# Notebook: a minibinder against a Campylobacterales ATP-binding protein

The target is an ATP-binding protein from Campylobacterales; the chain shown may be only one domain of it.

Target sequence: MDKFNQTLLFREYLKYGYYPFYFDKKSHYLLKLNETINAVIEIDIPSIFSIEYQNIRNLKKLIRVVCESHPYTPNIKELLGKMEMREDYRSLYRYLDYLHKAKVLKLIRASSRGDNIFSKPEKIYLNNTNLHHGYCDEAQIGTIREVFFMSMNFEHTITIPKKGDFLIDNKYLFEIGGKNKSFKQIKDIPNSFVVSDDIEIGSGNKIPLWLFGFLY

Starting binder sequence: GRSSSSSAFWIARLLRMAQRFRGARRAERLRREIEAEFGPDEAAHAIRILREQVRPFRRIGPPILERLERELEVAIDALEEVLRRRRRR

Computed backbone of the complex, before any changes:
């Protein structure tokens, strides 16, 4: 069988293609990416935001907790418990903000809160798919698809709606899924679309996920 | 390539090229890279697939899909130049 699957080669991009690195093997790519993230946390963030060295451990632990979670509404009290932090909520929100500004995490608010500044995040993602593969031990495909879509749309306003996965520019609803993702549940919602992984060509309101790579 | 197996690598290559360049000369730089990496058969195949994606975007109008259409058209124009240059030779 001499068939090549474009979606398989796209998955190599999701894993290895985002950062420019010199490497002999793909395993060296992910190792160097992990070292780069650690340098951001250990050197860049403390220098830029004037945080104390003993709090670097908390930044790393926070990223780890995000890696082990599904991208859903964080329970801040549970997050503080998992972090073993006895600091107030203010410190946790500062760490999340630092990691967001450093492009390690992406914090996304609920659509229902409008444009209110400093809303608690509705979902927390790694900033891109390579970071997820490189820093997290496990990469759930559903999460990777959402991270790809979200990261490629960085120039647009992204919020979390009550239905669907993402609301873009406060108006356009997107549902992200695999090859067999149906738009039946959202087809009657105006300005709604399905974004499907594992397809090369879309039809109607079903758009191939890989196309959104052109937005980056 | 004369078969779809040859074209199987074009999506990843095209995405990497499109994402490498920023700024005022992005389209020119993309065009030069595509010309170096794509043969006429690959370009024709890629154009066919990309054009089938662009047609629905013209009527719907979300700014994100309009932007996507514009980026796809930049890539399509670059691929078409490969075909035009071959005919001039």
């Amino acid at each position: 069988m001499d068939k090549f699957n474009q979606t398989l080669l796209f998955r190599e991009y999701l894993k290895y293609g985002y950062y420019p690195f010199y490497f002999d093997k793909k395993s060296h790519y992910l190792l160097k990416l992990n070292e780069t993230i650690n340098a951001v946390i250990e050197i860049d963030i403390p220098s830029i935001f004037s945080i104390e060295y003993q709090n670097i451990r908390n930044l790393k632990k926070l990223i780890r907790v995000v890696c082990e979670s599904h991208p859903y509404t964080p329970n801040i009290k549970e997050l503080l418990g998992k972090m073993e932090m006895r600091e107030d909520y203010r410190s946790l929100y500062r760490y999340l903000d630092y990691l967001h500004k450093a492009k390690v995490l992406k914090l996304i608010r609920a659509s229902s809160r409008g444009d209110n500044i400093f809303s608690k995040p509705e979902k927390i993602y790694l900033n891109n798919t390579n970071l997820h593969h490189g820093y997290c031990d496990e990469a759930q495909i559903g999460t990777i698809r959402e991270v790809f879509f979200m990261s490629m749309n960085f120039e647009h306003t992204i919020t979390i709606p009550k239905k669907g996965d993402f609301l873009i520019d406060n108006k356009y609803l997107f549902e992200i899924g695999g090859k067999n993702k149906s738009f039946k549940q959202i087809k009657d919602i105006p300005n709604s679309f399905v974004v499907s992984d594992d397809i090369e060509i879309g039809s109607g309101n079903k758009i191939p996920l890989w196309l959104f790579g052109f937005l980056y | 390539g004369r078969s779809s197996s040859s074209s199987a690598f074009w999506i990843a290559r095209l995405l990497r090229m499109a994402q490498r360049f920023r700024g005022a000369r992005r389209a020119e730089r993309l065009r030069r890279e595509i010309e170096a990496e794509f043969g006429p058969d690959e370009a024709a195949h890629a154009i066919r697939i990309l054009r089938e994606q662009v047609r629905p975007f013209r009527r719907i109008g979300p700014p994100i899909l309009e932007r996507l259409e514009r980026e796809l058209e930049v890539a399509i124009d670059a691929l078409e130049e490969v075909l035009r240059r071959r005919r001039r030779r």

Structures and outcomes alike are computed, not measured: each effect comes from comparing the interface scores that a structure prediction model gives to two designs.

## The N-terminal loop and helix 4

The starting design is the first incumbent, and the first mutant is S5G. Ser5 sits in the binder's N-terminal loop and only grazes the target's Asp2.

Scored S5G. Predicted verdict: neutral, so the incumbent stays. Gly5 has no steady contact with the target, while the binder's Trp10 now also packs on the target's Gln6. Ser5 probably had little to lose, being small and marginal to the interface.

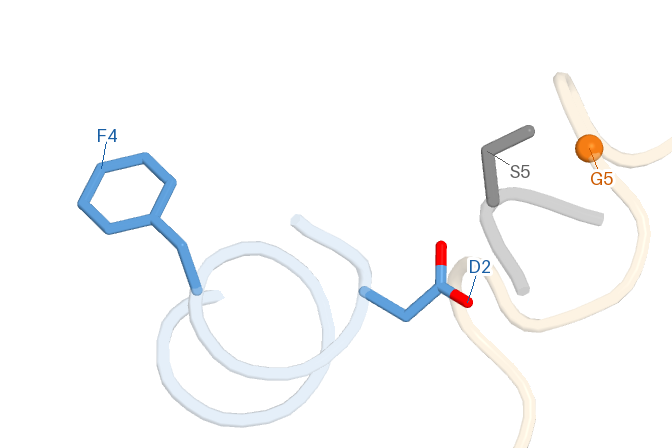
Close-up of S5G, with the old side chain in gray, the new one in orange and the target's Asp2 and Phe4 in blue. Here and below, any dashes link polar atoms that lie close in one sampled model; the text goes by what most predictions agree on, which may be fewer bonds.

The next mutant is P63M/R67W/L68Y, all on binder helix 4. Pro63 packs on the target's Tyr172. Arg67 forms a salt bridge with Glu155, and its side chain hydrogen-bonds to the backbone of Leu215. Leu68 lies against Leu211, Phe212 and Leu215.

Outcome of P63M/R67W/L68Y: predicted to destabilize the complex severely. The incumbent stays. The model cannot place this mutant reliably, so no new contacts can be read. One likely factor is that tryptophan lacks the positive charge that pairs with Glu155, but the three changes are not separated.

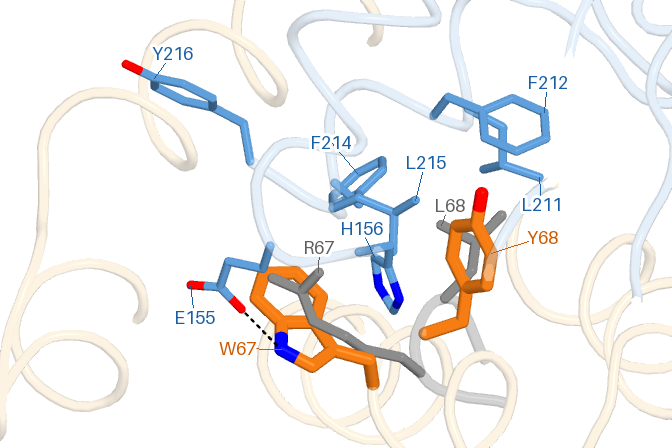
Close-up of R67W and L68Y, with the target's Glu155, His156, Leu211, Phe212, Phe214, Leu215 and Tyr216.

Mutant A8Y/I64E/L65T changes the loop and helix 4 together. In the incumbent, Ala8 brushes the target's Gln6 and Leu9, Ile64 packs on His156, Phe174 and Leu215, and Leu65 packs on Phe193 and Ile207.

Predicted binding, given A8Y/I64E/L65T, drops clearly, and the incumbent stays. Tyr8 packs on Leu9, and Glu64 keeps its three neighbors and adds Ile168, but Thr65 finds no steady partner. The likely problem is polarity and charge entering a mostly nonpolar patch, though the shares of the three changes are unknown.

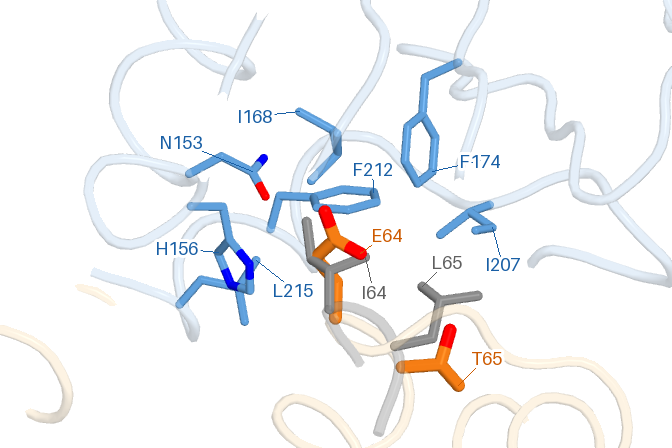
Close-up of I64E and L65T, with the target's Asn153, His156, Ile168, Phe174, Ile207, Phe212 and Leu215.

## Helix 1, helix 3 and the loops beside them

Mutant Q19R/L50I/Q53R touches helices 1 and 3. Gln19 hydrogen-bonds through its side chain to the target's Tyr13 and to the backbone of Gly213. Leu50 packs on Trp210. Gln53 packs on Ile201 and Leu211, and its side chain bonds to the backbone of Gly202.

Scored Q19R/L50I/Q53R. Predicted verdict: a heavy loss. The incumbent stays. Again the model offers no pose worth reading. Two larger, charged arginines replacing neutral glutamines may be hard to accommodate, but nothing here shows which change matters most.

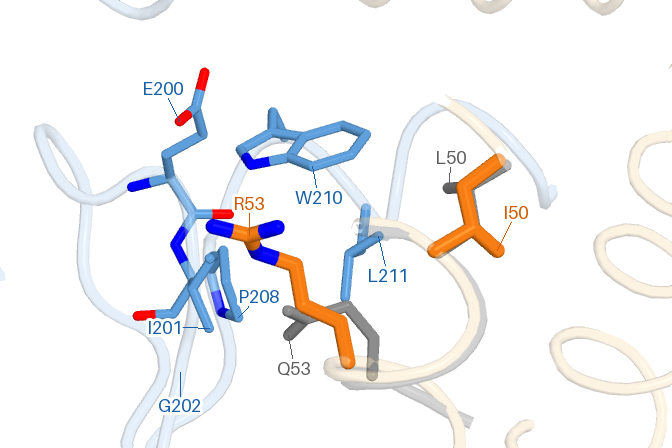
Close-up of Q53R and L50I, laid onto the earlier design's pose, with the target's Glu200, Ile201, Gly202, Pro208, Trp210 and Leu211.

Mutant A8G/F9Y/Q53S returns to the loop and helix 3. Ala8 brushes Gln6 and Leu9 of the target, Phe9 packs on Leu9, and Gln53 makes the contacts just described.

Outcome of A8G/F9Y/Q53S: the complex is predicted to be about as stable as before, and the incumbent stays. Gly8 still only brushes the target, and Tyr9 still packs on Leu9. Ser53 keeps Leu211 and hydrogen-bonds to the backbone of Glu200 instead of Gly202. A small polar residue can probably still serve at 53.

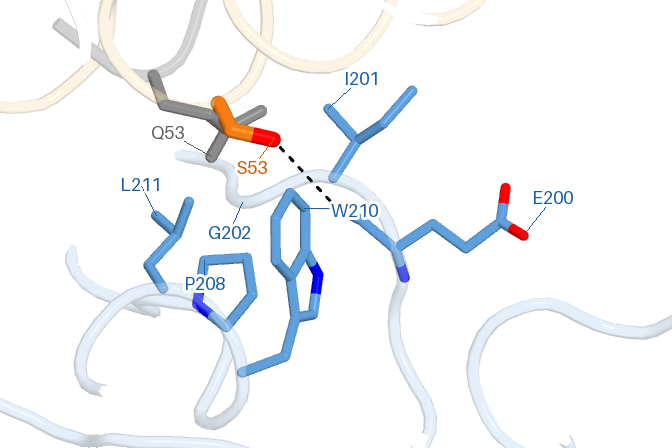
Close-up of Q53S, with the target's Glu200, Ile201, Gly202, Pro208, Trp210 and Leu211.

Mutant F9Y isolates one of those changes. Phe9, in the loop, packs on the target's Leu9.

Predicted binding, given F9Y, stays level, so the incumbent remains. Tyr9 holds the same contact. Elsewhere, the binder's Arg16 loses its packing on the target's Tyr13, while Ile49 gains Trp210 and Gln53 gains Pro208. Both aromatic rings can cover Leu9, which likely explains the tolerance.

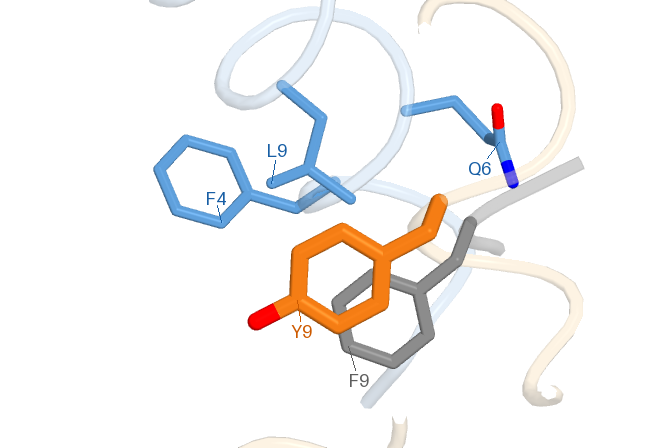
Close-up of F9Y, with the target's Phe4, Gln6 and Leu9.

Mutant A12M/R22V/F57D spreads across the binder. Ala12 on helix 1 packs on the target's Leu9. Arg22, in the loop after it, packs on Tyr216 and bonds through its side chain to that residue's backbone. Phe57 on helix 3 packs on Ile207.

Scored A12M/R22V/F57D. Predicted verdict: loss. The incumbent stays. The binder shifts on the target, and none of the three new residues has a steady contact. Phe9 trades Leu9 for Phe214, and Trp10 leaves Trp210 for Tyr13 and Gly17. A charged aspartate in place of a nonpolar ring is a plausible contributor, but the changes came together.

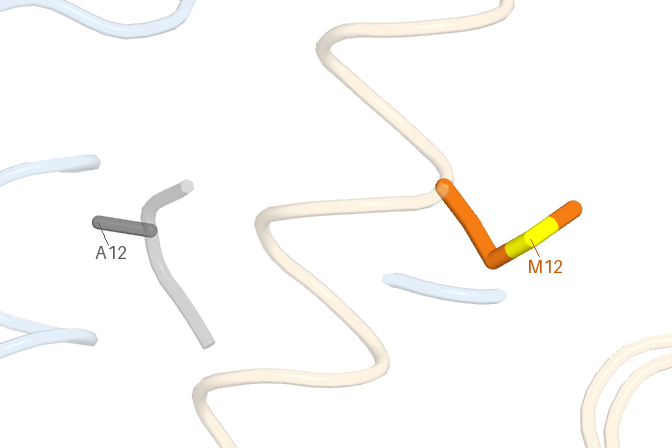
Close-up of A12M, with the old binder laid onto the new pose and no target residue close enough to be drawn.

## Helix 1 and the end of helix 3

Mutant S6T/R16Y/P56Q follows. Ser6 in the loop and Pro56 on helix 3 have no steady contact with the target; Arg16 on helix 1 packs on the target's Tyr13.

Outcome of S6T/R16Y/P56Q: predicted to stabilize the complex clearly. It becomes the incumbent, with all three changes carried forward. Thr6 still touches nothing steadily. Tyr16 packs on Tyr13 and Gly17 and hydrogen-bonds to the backbone of the target's Tyr16. Gln56 packs on Gly202 and Ser203 and bonds to the backbone of Gly204 and Lys206. The new polar contacts probably help, though no single change can be credited.

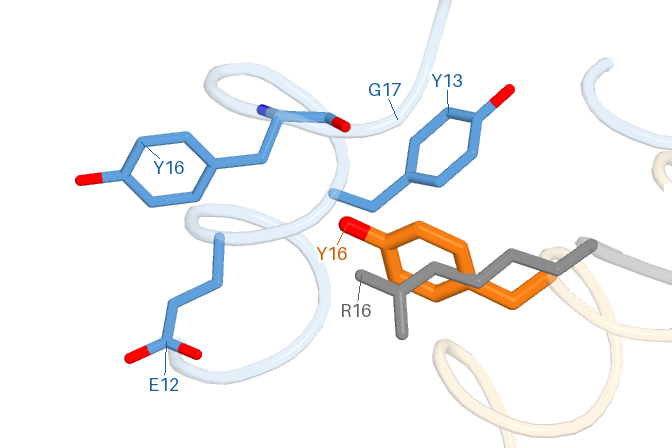
Close-up of R16Y, with the target's Glu12, Tyr13, Tyr16 and Gly17.

Mutant R2A/A12K/I60L is built on that design. Arg2 has no steady contact, Ala12 brushes the target's Leu9 and Tyr13, and Ile60 on helix 3 packs on Phe193.

Predicted binding, given R2A/A12K/I60L, holds steady, and the incumbent stays. Ala2 remains without a partner, Lys12 packs on Leu9, and Leu60 keeps Phe193 while reaching Asn205 and Ile207. Leucine is as nonpolar as isoleucine, so little probably changes there; the extra contacts bring no predicted gain.

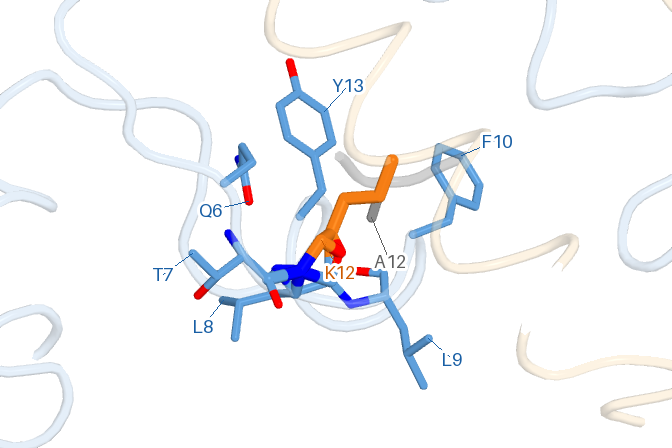
Close-up of A12K, with the target's Gln6, Thr7, Leu8, Leu9, Phe10 and Tyr13.

Mutant E52D shortens an acidic side chain on helix 3. Glu52 barely reaches the target's Ile201.

Scored E52D. Predicted verdict: loss, and the incumbent stays. Asp52 brushes Ile201 just as Glu52 did. Nearby, Gln56 swaps its hydrogen bond to the backbone of Lys206 for one to Gly202, and Trp10 loses Gln6. Charge is unchanged, and the contacts do not clearly explain the drop.

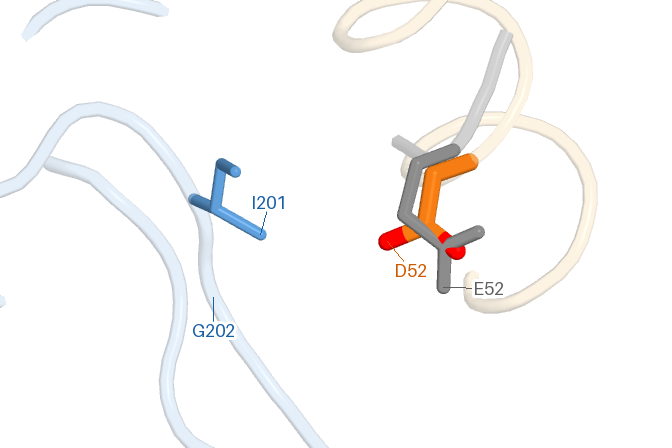
Close-up of E52D, with the target's Ile201 and Gly202.

Mutant P62A lies in the loop between helices 3 and 4. Pro62 packs on the target's Tyr172 and Phe193.

Outcome of P62A: predicted to make the complex clearly more stable. It becomes the incumbent, and Ala62 is carried forward. Ala62 itself only grazes Tyr172 and Phe193, but Leu50 now also packs on Phe214, and Ile64 exchanges Ile168 for Phe193. The smaller residue may let its neighbors settle better; the contacts alone do not prove it.

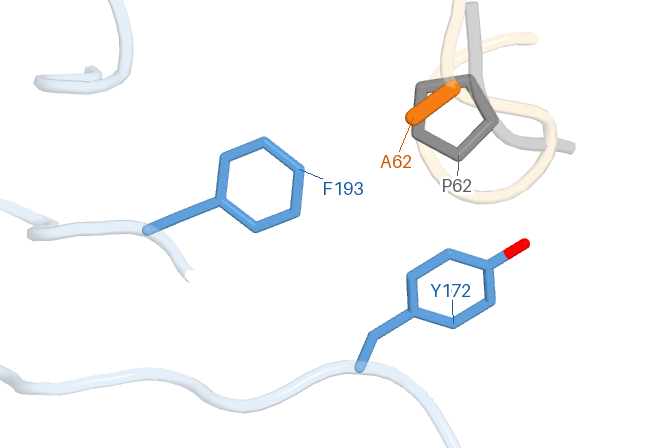
Close-up of P62A, with the target's Tyr172 and Phe193.

Mutant F57M tests helix 3 again. Phe57 now packs on the target's Ile207 and Leu211.

Predicted binding, given F57M, is level, and the incumbent stays. Met57 keeps Ile207 but not Leu211, while Ile60 gains Ile207. Methionine is also large and nonpolar, which probably accounts for the small effect.

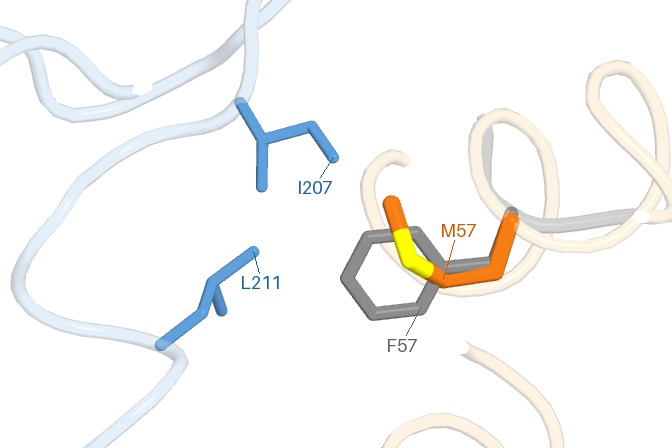
Close-up of F57M, with the target's Ile207 and Leu211.

## Helix 1 beside helix 4

Mutant A18W/R20L/L65F pairs two helix 1 changes with one on helix 4. Ala18 packs on the target's Phe214, Arg20 brushes Phe23, and Leu65 packs on Phe193 and Ile207.

Scored A18W/R20L/L65F. Predicted verdict: a clear gain. It becomes the incumbent, and all three changes are kept. Trp18 packs on Phe214 and its side chain hydrogen-bonds to that residue's backbone. Leu20 has no steady contact. Phe65 keeps both partners and adds Phe174 and Phe212. Larger aromatic surfaces among the target's phenylalanines are the likely benefit, though the changes are not separated.

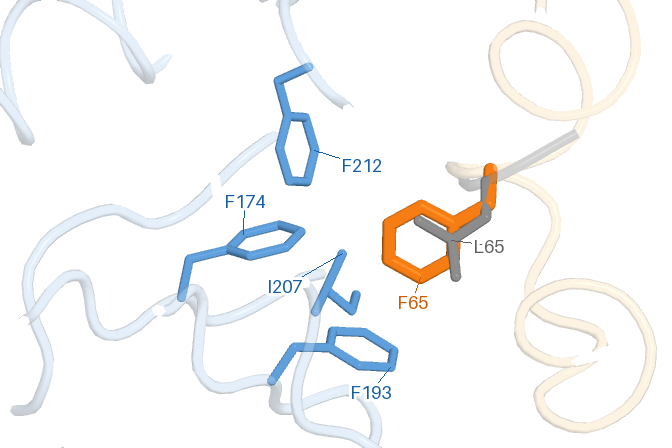
Close-up of L65F, with the target's Phe174, Phe193, Ile207 and Phe212.

Mutant I64V trims a helix 4 side chain that packs on the target's His156 and Tyr172.

Outcome of I64V: the complex is predicted to be essentially unchanged, and the incumbent stays. Val64 keeps Tyr172 but loses His156. It remains nonpolar, which probably suffices here.

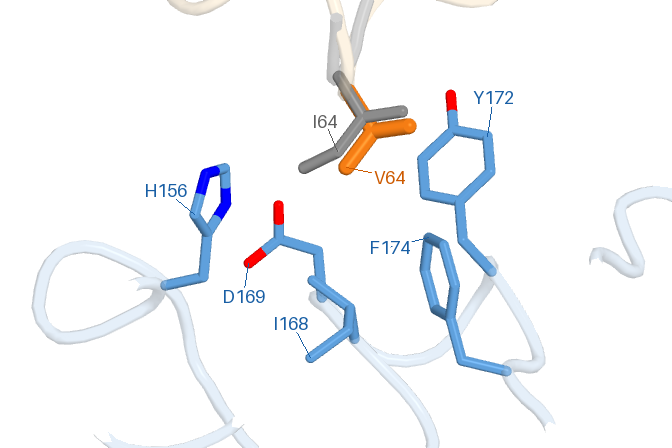
Close-up of I64V, with the target's His156, Ile168, Asp169, Tyr172 and Phe174.

Mutant L15V/I64V/E71R repeats that change with two others. Leu15 on helix 1 packs on Phe10, Tyr13, Gly213 and Phe214 of the target; Glu71 on helix 4 barely meets Phe214.

Predicted binding, given L15V/I64V/E71R, stays where it was, as does the incumbent. Val15 keeps only Gly213 and Phe214, and Val64 keeps Tyr172. Arg71 packs on Leu215 and bonds to the backbone of Phe214, Leu215 and Tyr216. Meanwhile Arg26 loses its bond to the Tyr216 backbone, so gains and losses may offset.

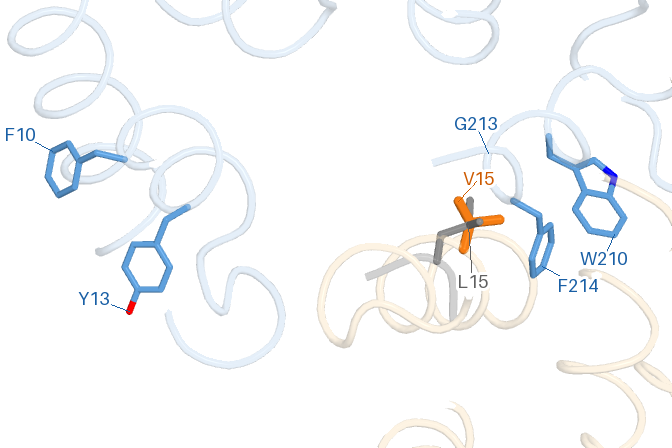
Close-up of L15V, with the target's Phe10, Tyr13, Trp210, Gly213 and Phe214.

Mutant W10G/L15V/R26N removes more. Trp10 on helix 1 hydrogen-bonds to the target's Gln6 and packs on Gln6 and Trp210. Leu15 is as above, and Arg26 on helix 2 bonds through its side chain to the backbone of Tyr216.

Scored W10G/L15V/R26N. Predicted verdict: loss. The incumbent stays. Gly10 and Asn26 have no steady contact, while Val15 packs on Trp210, Gly213 and Phe214. Losing the large aromatic side chain at 10 is a likely cause, but Arg26 changes too.

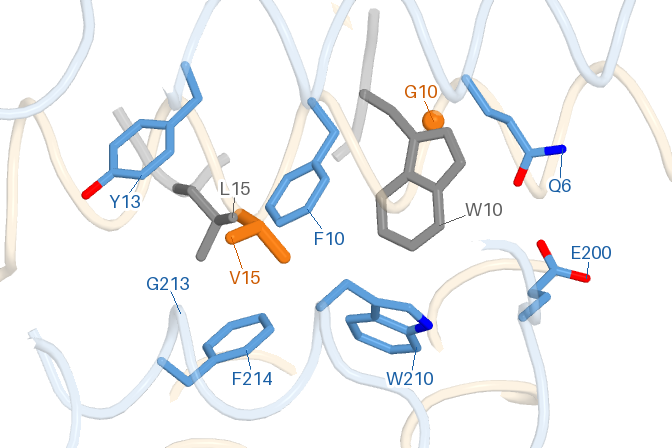
Close-up of L15V and W10G, with the target's Gln6, Phe10, Tyr13, Glu200, Trp210, Gly213 and Phe214.

Mutant F57M returns, now on the newer incumbent. Phe57 again packs on the target's Ile207 and Leu211.

Outcome of F57M: the complex is again predicted to be about equally stable, and the incumbent stays. Met57 keeps both contacts this time, whereas Leu68 loses Phe212 and Phe214. As before, one bulky nonpolar side chain seems to stand in for another.

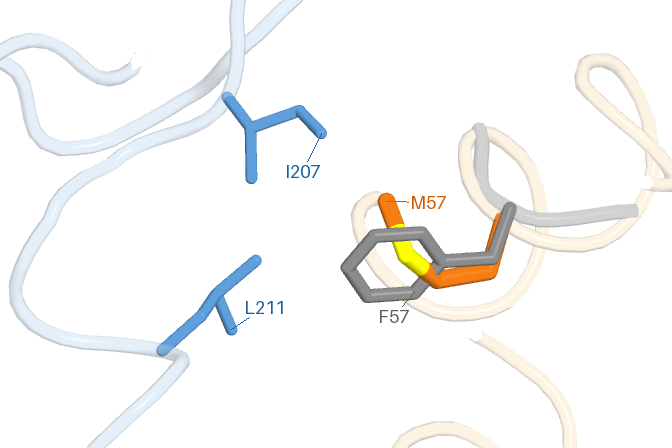
Close-up of F57M on the newer incumbent, with the target's Ile207 and Leu211.

## The final design

The overall best is the incumbent carrying S6T/R16Y/P56Q, P62A and A18W/R20L/L65F. It is predicted to bind far better than the start.

Final binder sequence: GRSSSTSAFWIARLLYMWQLFRGARRAERLRREIEAEFGPDEAAHAIRILREQVRQFRRIGAPIFERLERELEVAIDALEEVLRRRRRR

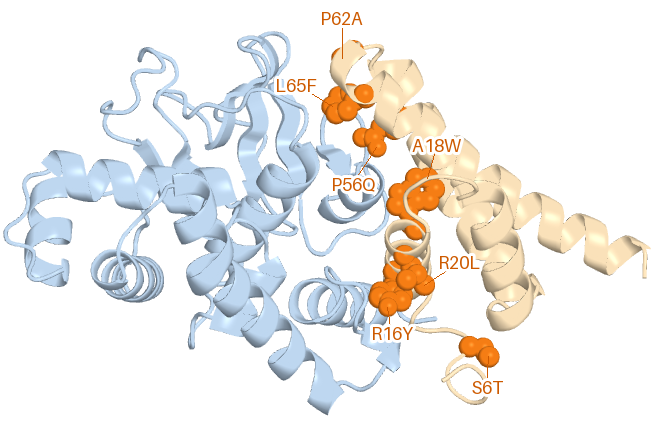
The whole final complex, with the target in pale blue, the binder in pale orange and the side chains that differ from the start as orange spheres.

## What this target wants from a binder

The predictions favor a broad nonpolar face edged with polar contacts. Trp10 suits the target's Gln6 and Trp210; Leu15 and Trp18 cover Phe214, and valine appears tolerable at 15. On helix 3, position 57 accepts phenylalanine or methionine against Ile207. On helix 4, position 64 accepts isoleucine or valine, and 65 favors a large nonpolar side chain, with phenylalanine part of a predicted gain.

Around this face, Gln19, Gln53, Gln56 and Arg67 reach the target's backbone, and Arg67 also pairs with Glu155. Serine seems workable at 53. At 62, small alanine is favored over proline, the one gain isolated to a single change.

The predictions advise against acidic residues at 57 and 64, threonine at 65, arginine at 19 and 53, and replacing Arg67, though each of these was tried only in company. Shortening Glu52 is costly on its own, for reasons the contacts leave open. Added contacts are no guarantee either: Lys12 and Arg71 gain some without any predicted improvement.